# Designing a minibinder for a RAMA domain-containing protein

The target is a RAMA domain-containing protein from Planctomycetota.

Target sequence: MTTTDLLKRLEDRPFKPFRLHLSDGSRLDVTNAGMFVVGEDSAVLPSVWATDDEGRRYAKHWRTIALAHVVQFGDIDETVEGKRRKRK

Starting binder sequence: SEEEEREELIARHFLRKAGPYKREFKRFLKRALEDPALVRDLIRFLAKHPELQGIAPVMAHELGGRPEKRRRMFRVLRRLFELIEEEEEEEQ

Co-folded model of the target and the binder:
Amino acid sequence: MTTTDLLKRLEDRPFKPFRLHLSDGSRLDVTNAGMFVVGEDSAVLPSVWATDDEGRRYAKHWRTIALAHVVQFGDIDETVEGKRRKRK
Amino acid sequence: SEEEEREELIARHFLRKAGPYKREFKRFLKRALEDPALVRDLIRFLAKHPELQGIAPVMAHELGGRPEKRRRMFRVLRRLFELIEEEEEEEQ
Repeated sequence: MTTTDLLKRLEDRPFKPFRLHLSDGSRLDVTNAGMFVVGEDSAVLPSVWATDDEGRRYAKHWRTIALAHVVQFGDIDETVEGKRRKRK
Repeated sequence: SEEEEREELIARHFLRKAGPYKREFKRFLKRALEDPALVRDLIRFLAKHPELQGIAPVMAHELGGRPEKRRRMFRVLRRLFELIEEEEEEEQ
């Protein structure tokens, strides 16, 4: 997996949500292109959301990820939970 | 080259996020490219606009790194400036 491949996925129109698989076995979902910002060897996404006095959501804290720790990324399999018995 | 392709893609990634702030972003970019000490003003500008907030920590992280990382990020910023200028010319 390369930084270039990740950046090309973010350019897809329409945007298609995807899941990052990290080297520690954890998974992170990118469900909105606006929430994910990618640099040369790092990326950030919101870690804590808050609501202002007018009800608007904003990112209070950002989580930084070293891209070297991203093993792979791919589509989110939305048929996994509770829907397996309903095949196409 | 692969490095140039990656820098181009990152610049376009930032451009897409700039949204309605492209002209203001361009002004801060120009100042920072002419005088690296003014990067702090660019970062402050990015941090105060919700749509741009994620760029500020990425940029700060990479500009705070080794000299090679700093130089690569400045190439991204120069390319971003050029892309904004290209969009303005296409709109005329």

The structures, and every shift in binding described here, are computed predictions rather than measurements.

## 1. Binder positions 5 and 14

Problem: The binder's Glu5 forms a salt bridge with target Lys8, and its Phe14 grazes target Val37 and Val38. What does Glu5→Gln/Phe14→Asp do to this starting design, the first parent?

Solution: Computed binding goes down, and the parent stays. The binder cannot be placed reliably. Losing the salt bridge or putting a charge beside two valines could be responsible.

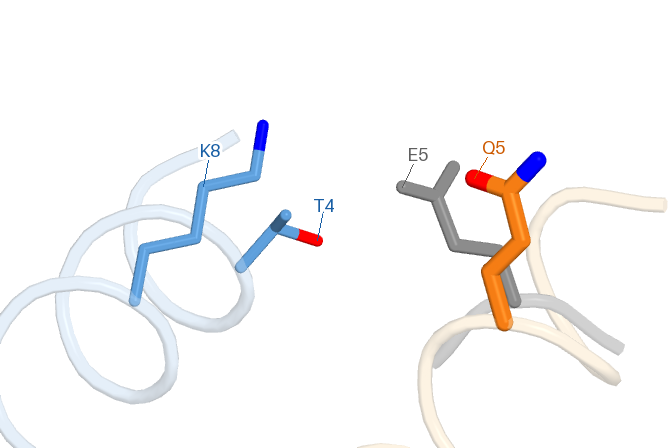
Glu5→Gln near target Thr4 and Lys8, with the old side chain gray, the new one orange and target residues blue. The close-ups each come from a single predicted structure, whose polar contacts are dashed; the text goes by what most predictions agree on, which may be fewer bonds.

## 2. Binder positions 9, 55 and 62

Problem: Leu9 rests against target Thr4, Leu7 and Lys8, while Ile55 brushes target Val37. Glu62 lies along the target's Gly39–Ser42 stretch, hydrogen-bonding to its backbone and to Ser42. How does Leu9→Ile/Ile55→Leu/Glu62→Asn fare?

Solution: This design lowers computed binding and is dropped. Its position on the target is uncertain. The shorter Asn may not reach Glu62's partners, though the other changes could also matter.

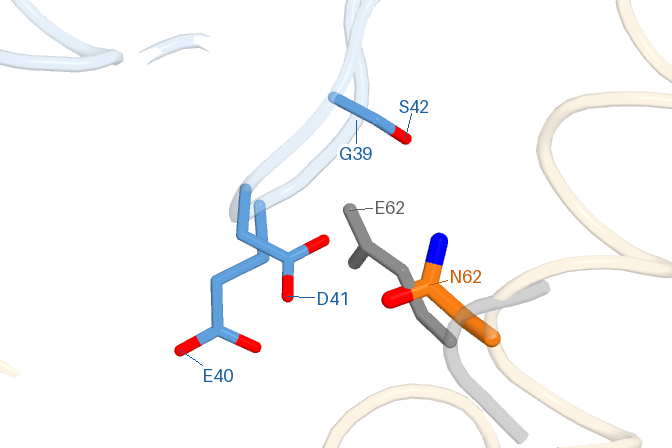
Glu62→Asn beside target Gly39, Glu40, Asp41 and Ser42.

## 3. Binder positions 14 and 57

Problem: Phe14 makes only light contact with target Val37 and Val38, and Pro57 sits against target Val44. What follows from Phe14→Tyr/Pro57→Ile?

Solution: Computed binding goes up sharply, making this the new parent. Tyr14 settles against both valines and hydrogen-bonds to the Val38 backbone, while Ile57 reaches target Trp62 as well as Val44. The added hydroxyl and the fuller hydrophobic contact may both help, but their shares cannot be separated.

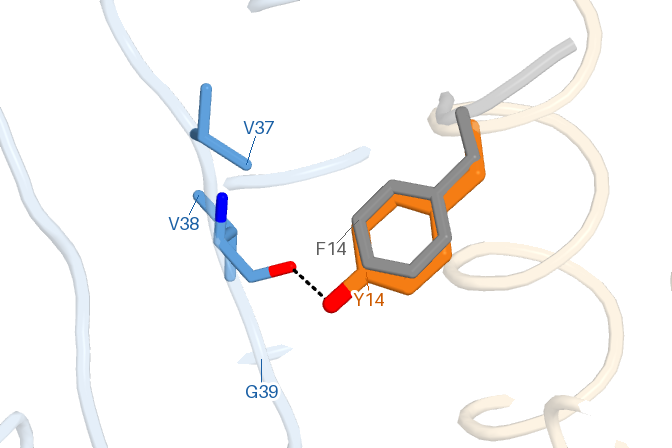
Phe14→Tyr beside target Val37, Val38 and Gly39.

## 4. Binder positions 10, 57 and 62

Problem: Ile10 contacts target Leu7, Gly39 and Glu40, Ile57 covers target Val44 and Trp62, and Glu62 bonds to the target's Glu40–Ser42 backbone. What about Ile10→Val/Ile57→Trp/Glu62→Arg?

Solution: Computed binding falls steeply, so the parent stands. No dependable binding position emerges. Arg might seem suited to the acidic target loop, but it cannot accept hydrogen bonds as Glu does. Trp may also be too bulky, or Val too small.

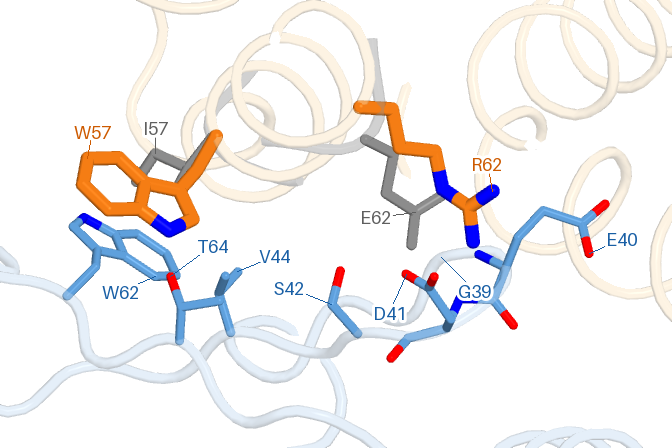
Glu62→Arg/Ile57→Trp laid onto the parent's pose, near target Gly39–Ser42, Val44, Trp62 and Thr64.

## 5. Binder position 13

Problem: His13 touches target Leu7 and Val38 and hydrogen-bonds to the Val38 backbone. What is the effect of His13→Gln?

Solution: Computed binding goes up, and Gln13 is carried forward. It keeps the Val38 contact and hydrogen bond, while binder Lys17 trades a hydrogen bond to target Gly34 for packing there. A flexible amide may fit more easily than a ring, though the contacts do not clearly explain the gain.

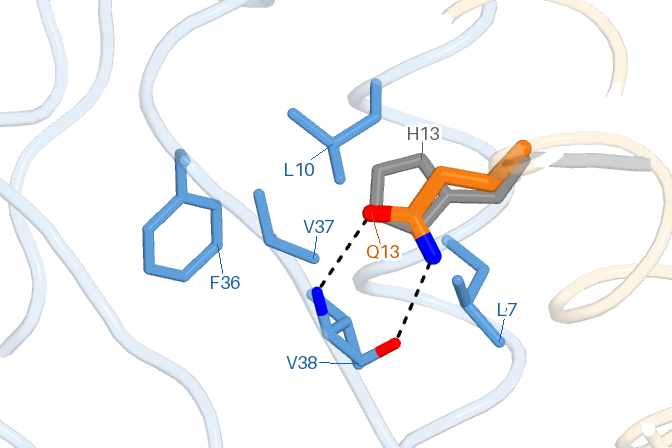
His13→Gln among target Leu7, Leu10 and Phe36–Val38.

## 6. Binder positions 9, 61 and 90

Problem: Leu9 lies against target Leu7 and Lys8, His61 meets target Thr64, and Glu90 has no lasting target contact. Where does Leu9→Trp/His61→Ile/Glu90→Ala lead?

Solution: Up goes computed binding, and all three changes enter the parent. Trp9 spans target Thr4, Leu7, Lys8 and Glu11, Ile61 keeps the Thr64 contact, and Ala90 stays off the interface. Binder Arg72 also gains a salt bridge to target Asp41. The broad ring covering the target's helix is a plausible cause, but it is not tested alone.

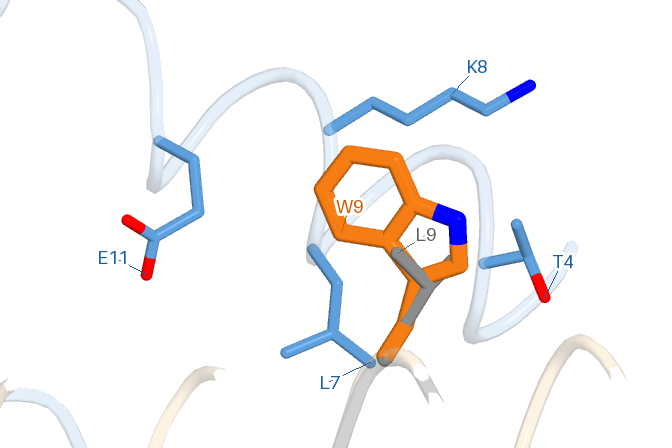
Leu9→Trp against target Thr4, Leu7, Lys8 and Glu11.

## 7. Binder position 13

Problem: In the parent, Gln13 contacts target Leu7 and Val38 and bonds to the Val38 backbone. How does Gln13→Arg compare?

Solution: Computed binding goes down a long way, and Gln13 stays. The Arg forms a salt bridge with target Glu11, touches Leu10 and bonds to the Ala33 and Phe36 backbone, but it leaves Val38. Binder Lys17 loses its own bond to Phe36. The long side chain probably disturbs more than its new contacts repay.

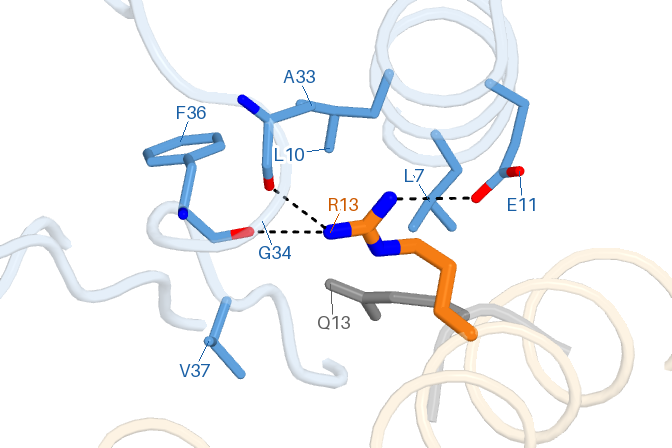
Gln13→Arg near target Leu7, Leu10, Glu11, Ala33 and Phe36.

## 8. Binder positions 9, 10 and 13

Problem: Trp9 covers the target helix from Thr4 to Glu11, Ile10 contacts target Leu7, Gly39 and Glu40, and Gln13 bonds to target Val38. What comes of Trp9→Phe/Ile10→Lys/Gln13→Trp?

Solution: A large drop in computed binding leaves the parent in place. The model finds no convincing arrangement for the pair. Less coverage at 9, a charge beside target Leu7 and crowding at 13 are all possible causes.

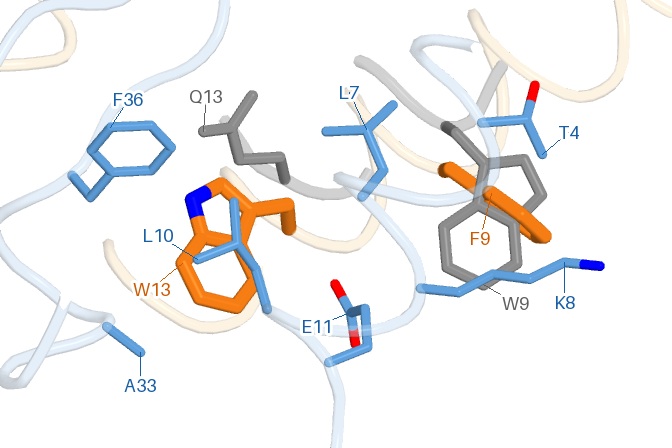
Gln13→Trp/Trp9→Phe near target Thr4, Leu7, Lys8, Leu10, Glu11 and Phe36.

## 9. Binder positions 58 and 69

Problem: Val58 nestles against target Val37 and Val44, and Lys69 forms a salt bridge with target Asp41. What happens with Val58→Leu/Lys69→Asn?

Solution: Computed binding goes down, and neither change is kept. Leu58 contacts target Val37, Val38, Gly39 and Ser42 but loses Val44, while Asn69 hardly reaches Asp41. The missing salt bridge or the shifted packing may account for the decline.

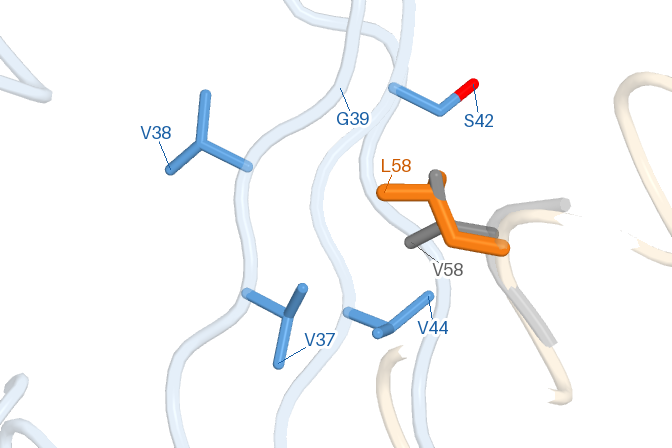
Val58→Leu among target Val37, Val38, Gly39, Ser42 and Val44.

## 10. Binder positions 6, 50 and 62

Problem: Arg6 touches target Thr3 and pairs with target Glu40, Pro50 skims target Met35, and Glu62 bonds to the target's Glu40–Ser42 stretch. What does Arg6→Lys/Pro50→Val/Glu62→Gln bring?

Solution: Computed binding holds about level, and the parent is retained. Lys6 keeps Thr3 without the salt bridge, Val50 stays peripheral, and Gln62 only brushes Gly39 and Glu40. The contacts do not explain why losing these bonds costs so little. Perhaps Gln offsets the loss by removing a negative charge beside an acidic loop.

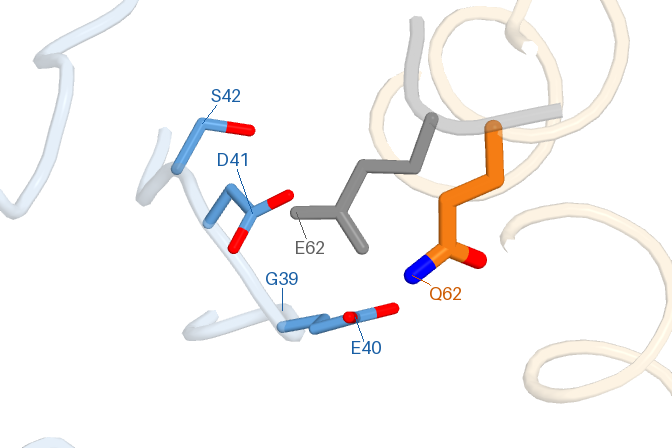
Glu62→Gln next to target Gly39, Glu40, Asp41 and Ser42.

## 11. Binder positions 53, 62 and 76

Problem: Gln53 leans on target Trp62, binder Glu62 bonds to the target's Glu40–Ser42 stretch, and Val76 grazes target Glu40. How does Gln53→Asn/Glu62→Lys/Val76→Ile perform?

Solution: Computed binding drops heavily, and the design is set aside. Its placement is unreliable. Like Arg, Lys at 62 may be a poor partner for backbone NH groups despite the nearby acids, though both come with other changes.

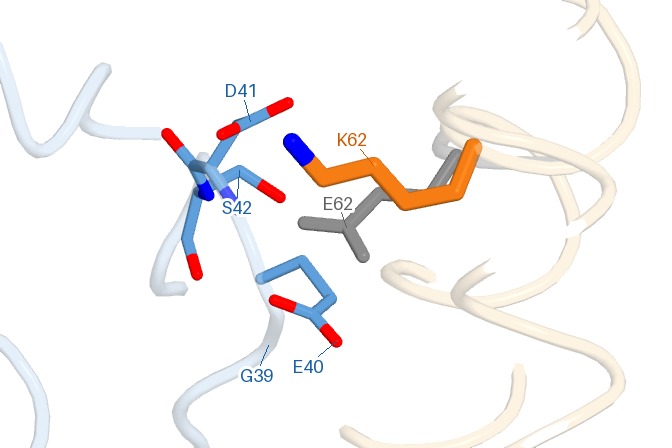
Glu62→Lys laid onto the parent's pose, beside target Gly39–Ser42.

## 12. Binder positions 13, 54 and 62

Problem: Gln13 and Glu62 bond to the target backbone at Val38 and Glu40–Ser42, respectively. Gly54 lightly contacts target Val37, Val44 and Trp62. What results from Gln13→Val/Gly54→Ile/Glu62→Asn?

Solution: The parent stays, because computed binding goes far down. The binder adopts a different pose, in which none of the new residues holds a steady target contact. Ile may need room that Gly left free, and Val's side chain cannot replace Gln's hydrogen bond.

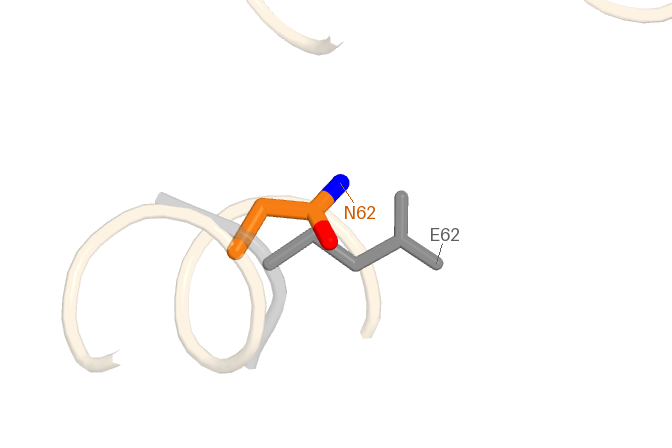
Glu62→Asn with the parent laid onto the new pose, where no target residue is close enough to draw.

## 13. Binder positions 16 and 57

Problem: Arg16 forms a salt bridge with target Glu11 but lies near the like-charged target Arg13. Ile57 contacts target Val44 and Trp62. What does Arg16→Met/Ile57→Phe do?

Solution: Computed binding goes down, so both changes are discarded. Phe57 keeps the same partners, while Met16 loses Glu11 and only grazes target Arg13. The salt bridge may be worth more than the repulsion costs, or the Phe ring may fit less well.

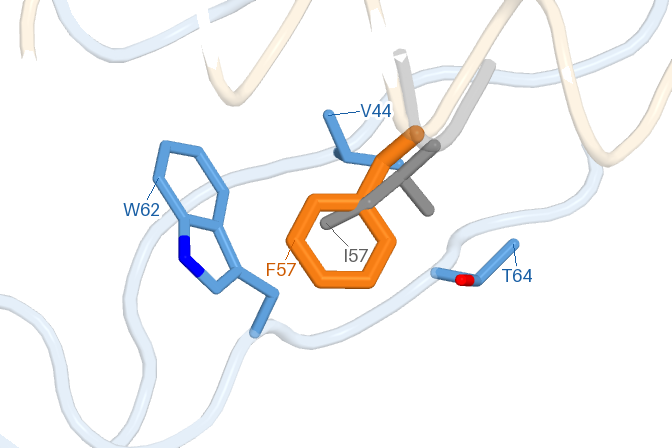
Ile57→Phe near target Val44, Trp62 and Thr64.

## 14. Binder position 6

Problem: Arg6 lies against target Thr3 and makes a salt bridge to target Glu40. What difference does Arg6→Leu make?

Solution: Computed binding is essentially unchanged, and Arg6 remains. Leu6 keeps the Thr3 contact without the salt bridge. As in design 10, that bridge appears dispensable, as does binder Tyr14's hydrogen bond to target Val38, which both designs lose.

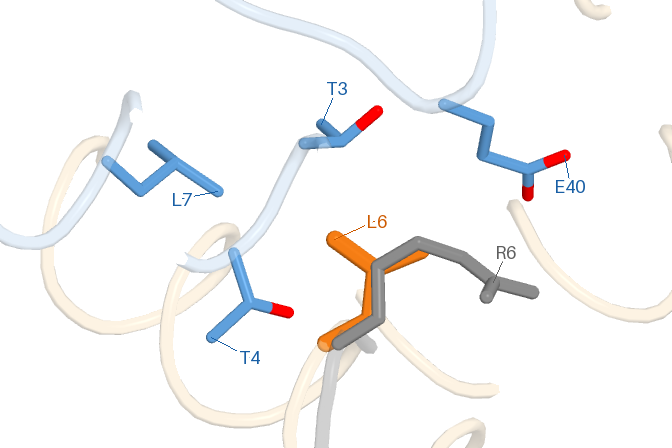
Arg6→Leu near target Thr3, Thr4, Leu7 and Glu40.

## 15. Binder positions 13 and 14

Problem: Gln13 and Tyr14 both hydrogen-bond to the backbone of target Val38, and Gln13 also touches target Leu7. How does Gln13→Tyr/Tyr14→Leu turn out?

Solution: Computed binding goes down markedly, and the parent carries on. The binder's location becomes uncertain. Tyr may be too large for position 13 and Leu has no polar group, so the pair probably gives up both bonds to Val38.

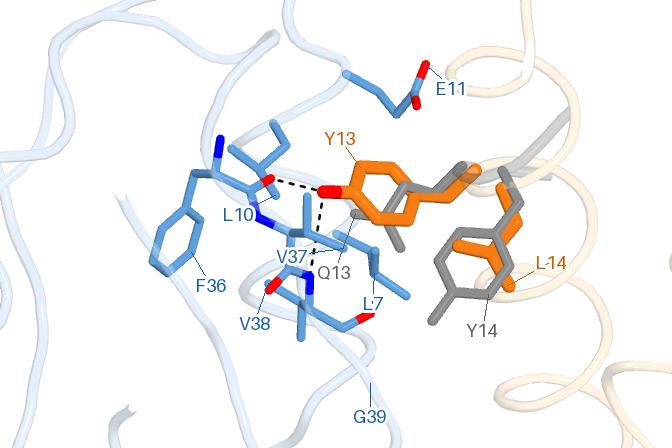
Gln13→Tyr/Tyr14→Leu near target Leu7, Leu10, Glu11 and Phe36–Gly39.

## 16. Binder positions 10, 13 and 58

Problem: Ile10 contacts target Leu7, Gly39 and Glu40, Gln13 bonds to target Val38, and Val58 meets target Val37 and Val44. What is the outcome of Ile10→Gln/Gln13→Leu/Val58→Ile?

Solution: The loss in computed binding is large, and nothing is carried forward. Ile58 adds contacts with target Gly39, Ser42 and Ala43, but Gln10 and Leu13 make only glancing contacts. A polar residue at 10 and a nonpolar one at 13 likely reverse what this surface prefers.

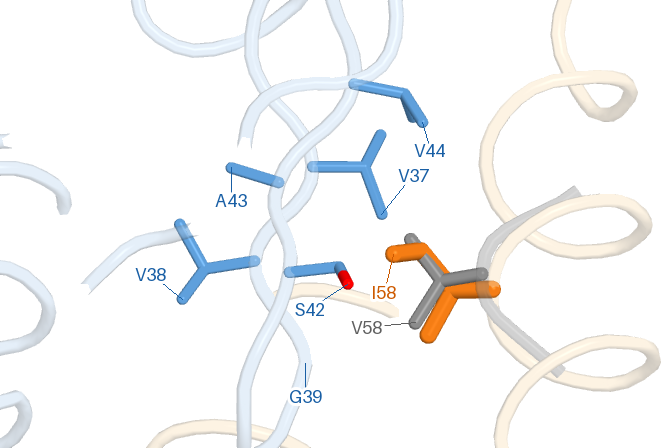
Val58→Ile among target Val37–Gly39 and Ser42–Val44.

## 17. Binder position 62

Problem: Glu62 rests on target Gly39 and Glu40 and hydrogen-bonds to the Glu40–Ser42 backbone and to Ser42 itself. What happens with Glu62→Leu?

Solution: Computed binding goes down steeply, and Glu62 is kept. Leu62 makes only faint contact with target Glu40 and Asp41. Since Gln is tolerated in design 10 without those bonds, their loss may not be the whole reason. A nonpolar side chain probably sits poorly against this polar loop.

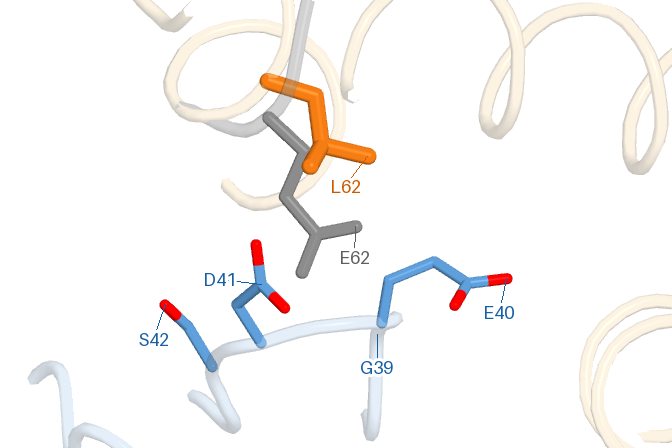
Glu62→Leu beside target Gly39, Glu40, Asp41 and Ser42.

## What this target wants from a binder

Design 6 is the best overall, with computed binding far above the start. It carries Leu9→Trp/His13→Gln/Phe14→Tyr/Pro57→Ile/His61→Ile/Glu90→Ala.

Final binder sequence: SEEEEREEWIARQYLRKAGPYKREFKRFLKRALEDPALVRDLIRFLAKHPELQGIAIVMAIELGGRPEKRRRMFRVLRRLFELIEEEEEAEQ

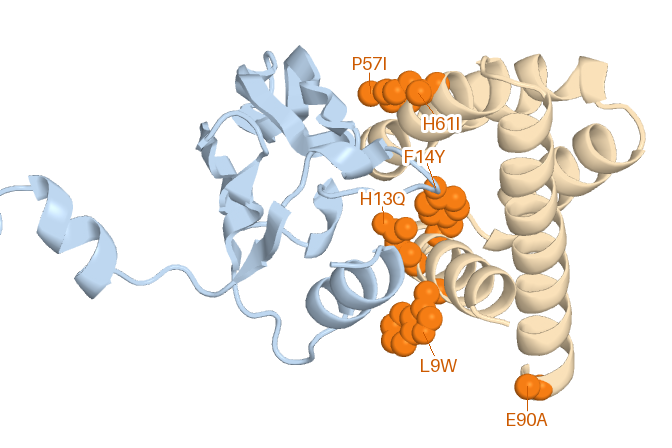
The final complex, with the target pale blue, the binder pale orange and side chains that differ from the start as orange spheres.

The predictions favor polar side chains of the right length along the target's Val38–Ser42 backbone. The clearest cases, each tested singly, are binder position 13, where Gln does better than His and much better than Arg, and position 62, where Glu does much better than Leu. Gln at 62 also appears tolerable.

Around these, the predictions favor hydrophobic coverage, though that evidence comes from combined changes. Binder Trp9 and Ile10 cover target Leu7 and its surroundings, Tyr14 lies by target Val38, and Ile57 and Val58 cover the target's Val37, Val44 and Trp62 patch. Binder Arg16 and Lys69, paired with target Glu11 and Asp41, seem worth keeping, while position 6 is forgiving.

The predictions argue against Arg at binder position 13 and Leu at 62. Less certainly, they disfavor large aromatic or purely nonpolar side chains at 13, short or positive ones at 62, and added bulk at 54 or beyond Ile at 57.